A methionine in a surface loop sits at the heart of this site, with arginines nearby and acidic residues on the flanking helices. The target is an RNA methyltransferase from a flowering plant (Pentapetalae), possibly a single domain of it, and the binder is an antibody Fv. Every structure and outcome here comes from computation, and none has been measured.

Target: MGFTHRESGTMLGAPKQFLSVTKWIHLNWGDDGLISLFTKIWRLLHPGGVFVLEPQPWESYEKNRRVSETTASNYRSIMFRPESFQEILLDKIGFRMVEDVTSGLSDTRTGFDRPIFAFYK

Starting binder: VH: QVQLVESGGGVVQPGRSLRLSCAASGFTVNEYNMHWVRQAPGKGLEWVALINAKGNSKYYSDSVKGRFTISRDNSKNTLYLQLKSLRPDDTAVYYCVGMFRDDDDDWRDHWGQGTLVTVSS VL: DIQMTQSPSSLSASIGDRVTITCRASRHTSNMLNWYQHKPGRAPKLLIYEATKLNAGVPSRFSGSGSGTDFTFTISSLQPEDFATYYCQQFYFRSSAFGGGTKVDIK

Folding the sequences together gives this model.
Amino acid sequence: MGFTHRESGTMLGAPKQFLSVTKWIHLNWGDDGLISLFTKIWRLLHPGGVFVLEPQPWESYEKNRRVSETTASNYRSIMFRPESFQEILLDKIGFRMVEDVTSGLSDTRTGFDRPIFAFYK
Amino acid sequence: QVQLVESGGGVVQPGRSLRLSCAASGFTVNEYNMHWVRQAPGKGLEWVALINAKGNSKYYSDSVKGRFTISRDNSKNTLYLQLKSLRPDDTAVYYCVGMFRDDDDDWRDHWGQGTLVTVSS
Amino acid sequence: DIQMTQSPSSLSASIGDRVTITCRASRHTSNMLNWYQHKPGRAPKLLIYEATKLNAGVPSRFSGSGSGTDFTFTISSLQPEDFATYYCQQFYFRSSAFGGGTKVDIK
């Protein structure tokens, strides 16, 4: 039951530490691991459910690429970058629409303003 | 020095099979994304297949999906492409290509000389 | 699969001319787009990666621009060694695609 309701609730207003989860899944498990995560989230949402995502920029991947041999290896093999996540979530995963919710959720005092997106099942 | 040497091409009848090999030296095939690219006579370059550096993900163009299989043997430092159910429009020079980002985040690629496959009755 | 529409398919130009080649992706994609130069009997040579980054050792007369779906490759002043066929290559999801190529000939 890990992603039911809790994913939609916890993605809004999440602490800054939560915001790097997709980057760490991507670096530790590669493209297929991230796609599996997106697919699982979609499958566990009810119709009309929402997935909120703040993608880390590629520069953040670069800074963390050498945390382990696994992250370094996956970094060299990554074929899709965070700027493509929106298109993949809509075209391949199956979310029906996306909304930019950045203005309502960002905290400029604690870090960079990054786009925050809400994807609707 | 990095070298990729393809072999296994030849003339075959439609419906038959071939296995192409790509022997690598100067790097290991499990460090990079490895690709096959082909060029039909008088045509442009066509991406065919990819195996990622970890070896756990394999991808194919729609034109060959279900008929071709990419694989590798790390102990022999060799990439393979199994061509099944060959058609005349599979006639091409087949290139082995290593593509990756190095530690300085610069793109690197290495191409073999190519091996000719001719599918003709 | 992503489709890359490259234009023109061929062009004739004189030494010193500015040459512009375009690629359009069928989907909005990342900037993981490469430009290659290909001469007969040789392996393709990478000129531009990530749409805009000049590969090491490549002359500064070559440049790339664009993002999303529309990408442009420019030779600012054509040199004798630049007569070749040029290709873009894009990566999207679990696949890659080349443009159809642009043959640059002497006028």

Binder residues carry H: for the heavy chain or L: for the light chain, and target residues have no prefix. Numbering is sequential along each chain. Each candidate is made from the best design so far, called the parent, and compared with it.

At the start, H:L50, L:M32 and L:F91 surround the target's methionine, M79. Light CDR3 lies against the helices bearing I35 and I88, while heavy CDR3 reaches toward R66 and Y75.

## Candidate 1

Q: What would you expect from swapping S to A at position L:30?

A: Expect roughly unchanged binding, so the parent stays. This CDR1 residue trades a backbone hydrogen bond to S84 for contact with E83 and S84. The serine hydroxyl seems dispensable.

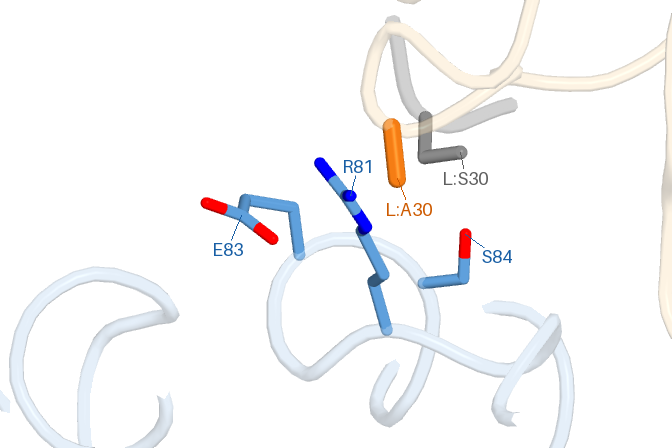
S to A at L:30 near R81, E83 and S84, with the old side chain gray, the new one orange and the target's residues blue. Throughout, dashed lines are the polar contacts of just the one model drawn; the text goes by what most predictions agree on, which may be fewer bonds.

## Candidate 2

Q: Is F to M at position L:91 harmful or helpful to the complex?

A: Predicted to be harmful, and the swap is dropped. The CDR3 phenylalanine rests on M79, and with methionine the binder has no reliable placement. Flat rings often pair well with methionine sulfur, which may explain why a flexible chain is a poor substitute.

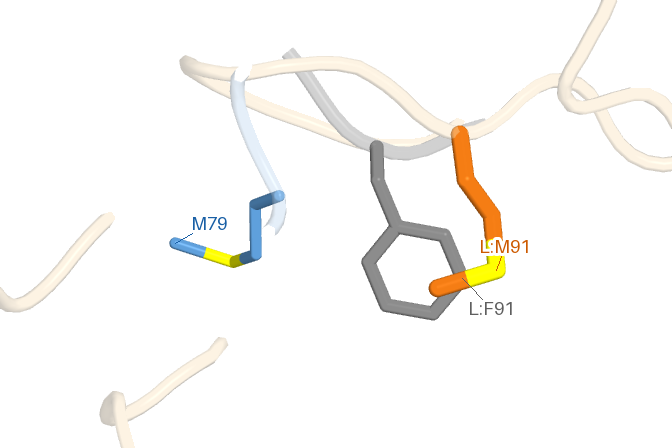
F to M at L:91, shown with M79.

## Candidate 3

Q: With M to K at position H:99, T to A at L:29 and F to G at L:93, how would the binder fare?

A: Likely far worse than the parent, which stays. No dependable complex emerges. H:M99 has no lasting target contact and L:T29 only grazes S84, but L:F93 covers I35, I88 and K92. Removing that ring is the natural suspect, though these swaps are not separated.

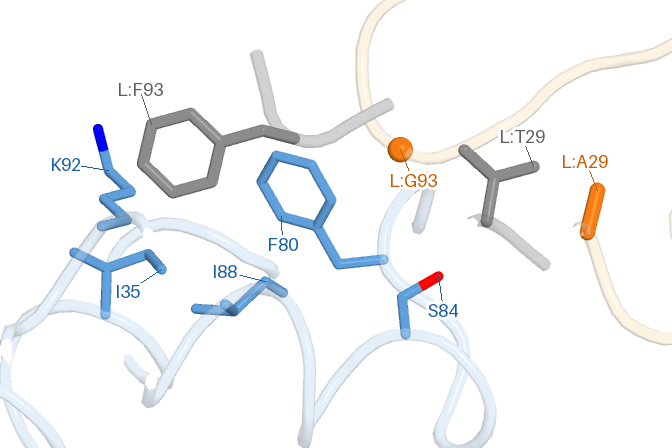
F to G at L:93 and T to A at L:29, with I35, F80, S84, I88 and K92.

## Candidate 4

Q: What would you expect from N to L at position H:56 plus E to N at L:50?

A: Expect about the same binding, and neither swap is kept. Either residue at H:56 only brushes D32. L:50 loses its salt bridge to R81, while H:N52 gains a hydrogen bond to D32 and H:R101 meets W58 and R76. The bridge may be dispensable, or these gains may offset it.

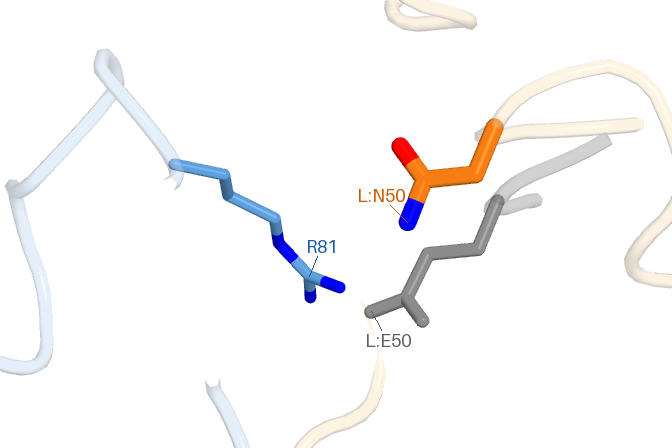
E to N at L:50, shown with R81.

## Candidate 5

Q: Does D to Q at position H:103 help or harm the complex?

A: It is predicted to harm it, so the parent stays. This CDR3 aspartate hydrogen-bonds to R66 through its backbone, and glutamine leaves the binder's placement uncertain. Losing a negative charge beside arginines might matter, but the backbone contact alone does not explain the result.

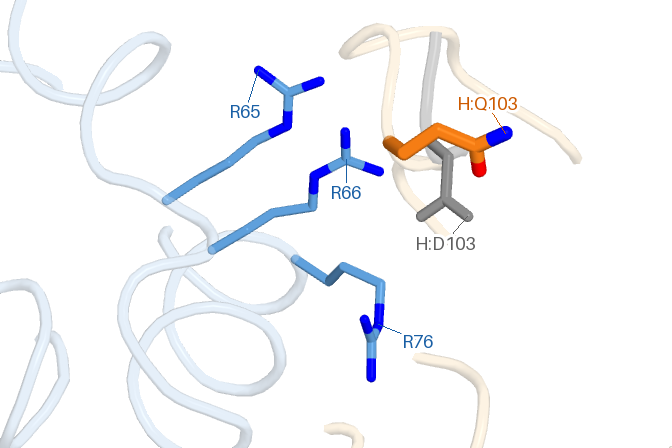
D to Q at H:103, with R65, R66 and R76.

## Candidate 6

Q: How would a binder carrying S to T at position H:57, D to Y at H:103 and R to K at L:27 compare?

A: Likely worse than the parent, so all are discarded. The original residues bond to D32, R66 and D91 respectively, the last through a salt bridge. Threonine keeps a hydroxyl and lysine a positive charge, yet the candidate cannot be placed reliably. No single swap can be blamed.

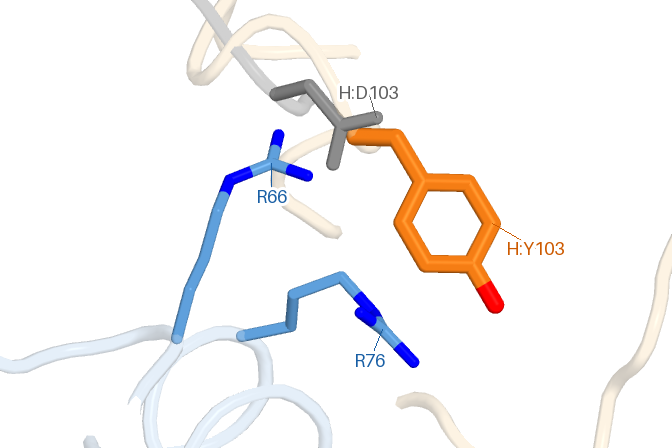
D to Y at H:103, with R66 and R76.

## Candidate 7

Q: What would you expect from L to M at position H:50 with Y to V at L:92?

A: Expect much weaker binding, and the parent stays. H:L50 touches M79, while L:Y92 lies on E87 and hydrogen-bonds to D91. The candidate yields no trustworthy arrangement. Valine is probably too short to replace the ring, though the heavy-chain swap may contribute.

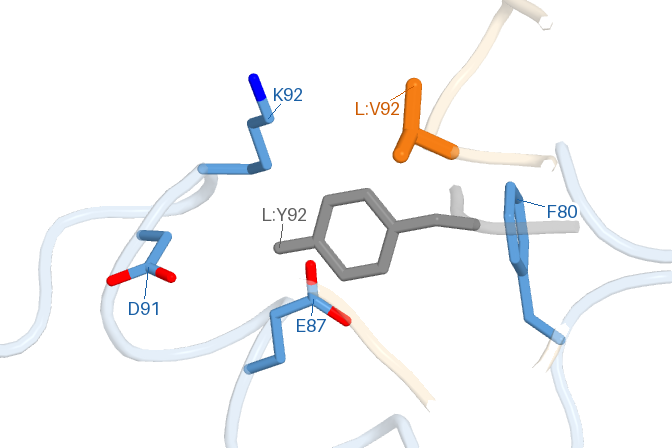
Y to V at L:92, with F80, E87, D91 and K92.

## Candidate 8

Q: Are N to H at position H:52 and D to L at H:103 harmful or helpful together?

A: Helpful, by prediction, and this becomes the parent. In CDR2, H:52 goes from no lasting contact to hydrogen bonds with D31 and the S77 backbone. H:L103 bonds to R65 through its backbone and nestles among R65, R66, A72, Y75 and R76. Arginine's hydrocarbon stem can make a good surface for leucine, although the two swaps share the credit.

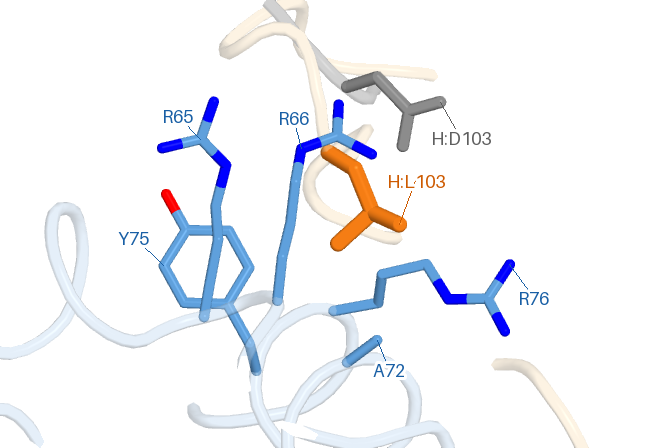
D to L at H:103, with R65, R66, A72, Y75 and R76.

## Candidate 9

Q: With N to L at position H:33, H to A at L:28 and F to V at L:93, how would the binder fare?

A: Likely far worse than the parent, which is retained. No reliable complex forms. Leucine cannot supply the side-chain hydrogen bonding of H:N33, which holds the S77 backbone, and valine is small for the patch of I35, F80, I88 and K92. Either loss could matter, whereas L:H28 only skims E83 and E87.

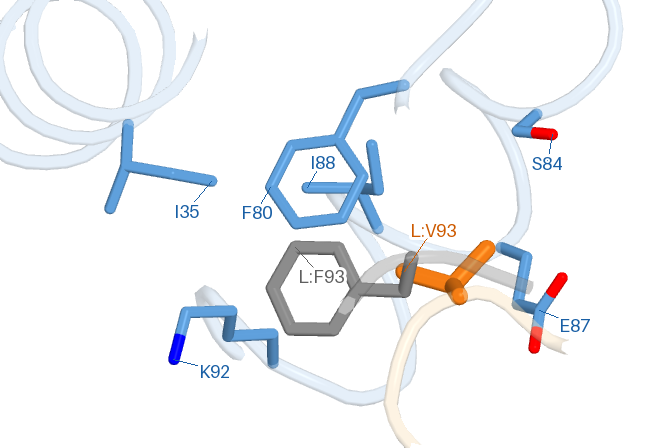
F to V at L:93, with I35, F80, S84, E87, I88 and K92.

## Candidate 10

Q: What would you expect from L to N at position H:103 and R to Q at L:27?

A: Expect weaker binding, so neither is kept. Asparagine hydrogen-bonds to R66 and R76 but gives up leucine's broad contact, and glutamine loses the D91 salt bridge. The binder shifts, taking H:L50 and L:F91 off M79. The new polar contacts apparently do not cover these losses.

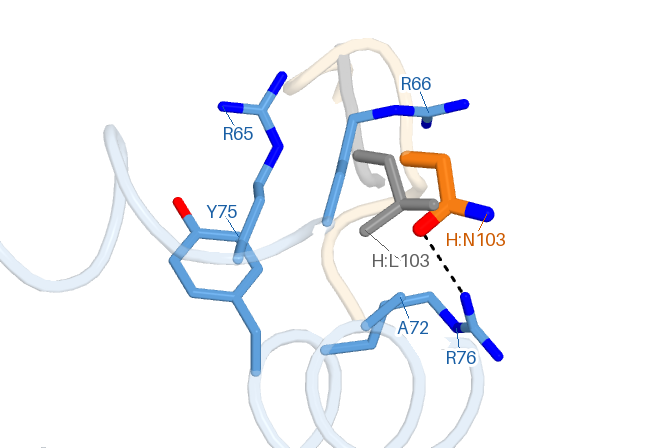
L to N at H:103, with R65, R66, A72, Y75 and R76.

## Candidate 11

Q: Do L to F at position H:50 and D to I at H:104 help or harm?

A: They are predicted to harm, and the parent stays. H:50 loses steady contact with M79, and H:104 exchanges a salt bridge to R66 for a glancing touch on R65. The arginine patch may want an acid here, even with leucine next door.

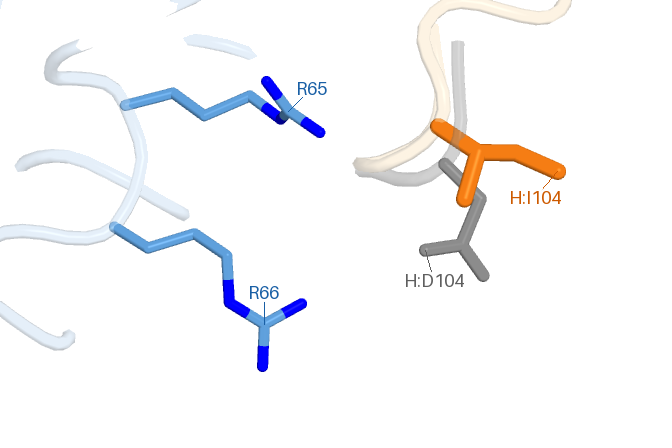
D to I at H:104, with R65 and R66.

## Candidate 12

Q: Were the binder to carry F to R at position H:100, how would it fare?

A: Likely better than the parent, which it replaces. Both CDR3 side chains lie against R76, and the new one brings like charges together. Arginines can stack despite their charge, and H:H52 gains contact with S77 and M79, but H:R101 loses a salt bridge to E62. The contacts do not clearly explain the gain.

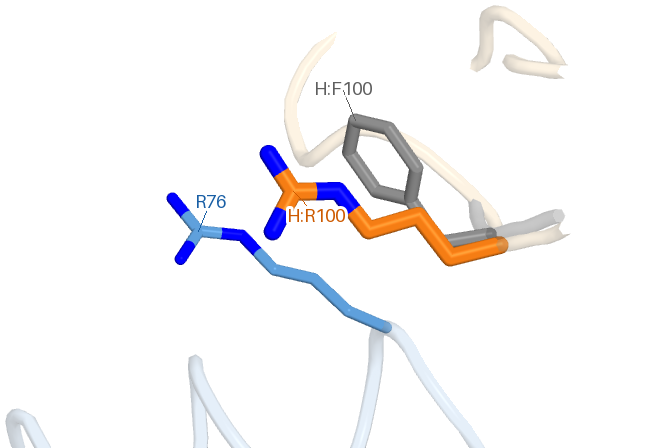
F to R at H:100, shown with R76.

## Candidate 13

Q: What would you expect from G to T at position H:55, Y to F at L:92 and R to M at L:94?

A: Expect stronger binding, and all three carry forward. H:T55 adds a hydrogen bond to D32 where glycine had no steady contact. L:F92 keeps E87 and reaches I88. L:M94 gives up a D32 salt bridge to settle against D31, M79 and F80. A larger nonpolar contact, with D32 still partnered, plausibly explains the joint gain.

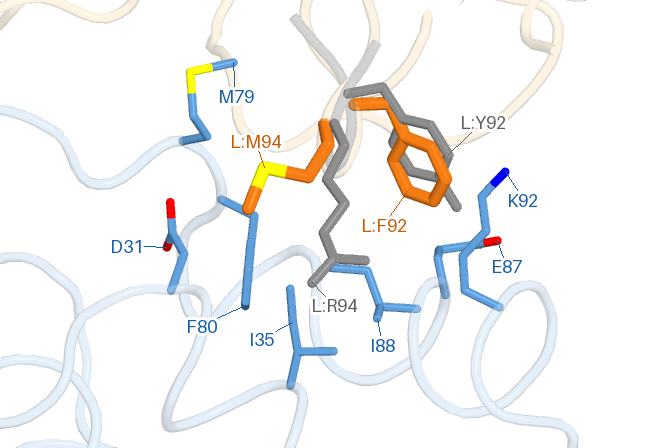
Y to F at L:92 and R to M at L:94, with D31, I35, M79, F80, E87, I88 and K92.

## Candidate 14

Q: Is L to D at position H:103 with F to L at L:93 harmful or helpful?

A: Predicted to be very harmful, so the parent stays. Aspartate forms a salt bridge with R76 but loses leucine's fit against R66, A72 and R76. L:L93 retains only I88, letting go of I35, F80 and K92. One added charge pair seems a poor return for that much lost contact.

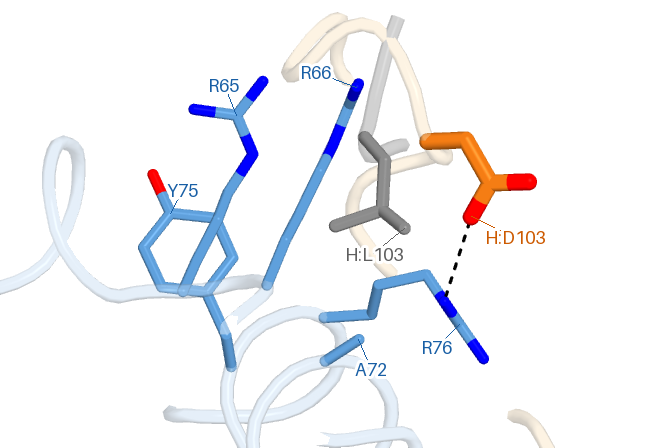
L to D at H:103, with R65, R66, A72, Y75 and R76.

## Candidate 15

Q: How would N to G at position H:33, L to F at H:50 and L to F at H:103 fare together?

A: Likely far worse than the parent, and none is kept. The phenylalanines preserve most of the leucines' contacts, at M79 and at R66, A72 and R76. Glycine loses the hold of H:N33 on S77 and M79. That is the clearest loss, though the bulkier rings may also cost something.

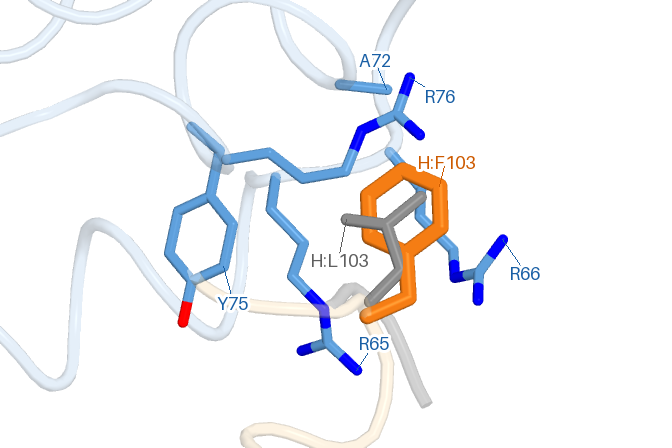
L to F at H:103, with R65, R66, A72, Y75 and R76.

## Candidate 16

Q: What would you expect from K to S at position H:54, R to H at L:27 and F to L at L:92?

A: Expect much weaker binding, so the parent stays. H:54 loses its hydrogen bond to S73, and L:27 trades the D91 salt bridge for contact with E87. L:L92 leaves I88 and only grazes E87. Each replacement has less reach, which may add up to the drop.

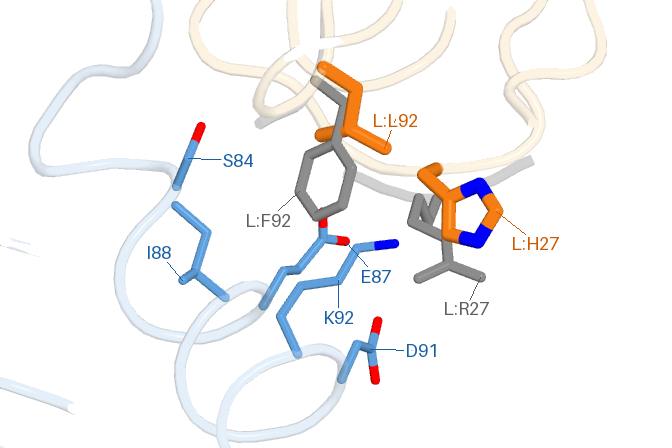
F to L at L:92 and R to H at L:27, with S84, E87, I88, D91 and K92.

## Candidate 17

Q: Are K to R at position H:54, L to D at H:103 and F to D at L:91 harmful or helpful?

A: Very harmful, by prediction, and the parent is kept. H:R54 touches S73 without the hydrogen bond. H:D103 again bridges to R76 at the expense of nonpolar contact, while H:D104 loses its bridge to R66. L:D91 scarcely reaches M79, whose nonpolar side chain is probably a poor neighbor for an acid.

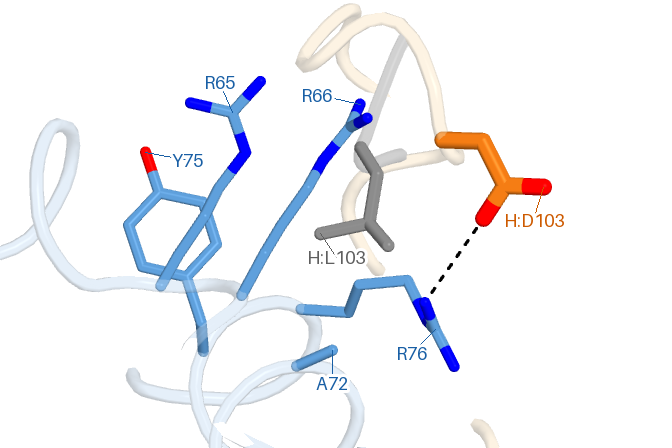
L to D at H:103, with R65, R66, A72, Y75 and R76.

## What this target wants

The best design is candidate 13, predicted to bind far better than the start, with a confidently modelled interface. Its changes are H:H52, H:T55, H:R100, H:L103, L:F92 and L:M94.

Final binder: VH: QVQLVESGGGVVQPGRSLRLSCAASGFTVNEYNMHWVRQAPGKGLEWVALIHAKTNSKYYSDSVKGRFTISRDNSKNTLYLQLKSLRPDDTAVYYCVGMRRDLDDDWRDHWGQGTLVTVSS VL: DIQMTQSPSSLSASIGDRVTITCRASRHTSNMLNWYQHKPGRAPKLLIYEATKLNAGVPSRFSGSGSGTDFTFTISSLQPEDFATYYCQQFFFMSSAFGGGTKVDIK

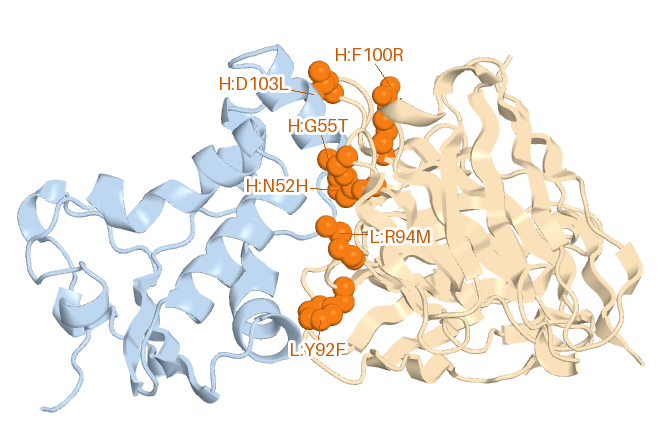
The final complex, with the target pale blue, the binder pale orange and side chains that differ from the start as orange spheres.

The predictions favor a nonpolar center: phenylalanine at L:91 and leucine at H:50 against M79, methionine at L:94 reaching M79 and F80, and aromatic rings at L:92 and L:93 over I88 and its neighbors. At the arginine patch, they favor leucine at H:103, aspartate at H:104 and arginine at H:100.

Around the center, they favor hydrogen-bonding side chains: H:N33 and H:H52 toward S77, H:K54 toward S73, and H:T55 and H:S57 toward D32. L:R27 supplies a salt bridge to D91. L:30, H:56 and L:50 appear more tolerant.

They disfavor replacing the light CDR3 rings with nonaromatic side chains, removing the H:33 amide, or giving up the H:103 leucine for a polar contact. Only the preferences at L:91 and H:100 rest on single swaps, so the others are inferences from contacts and combined changes.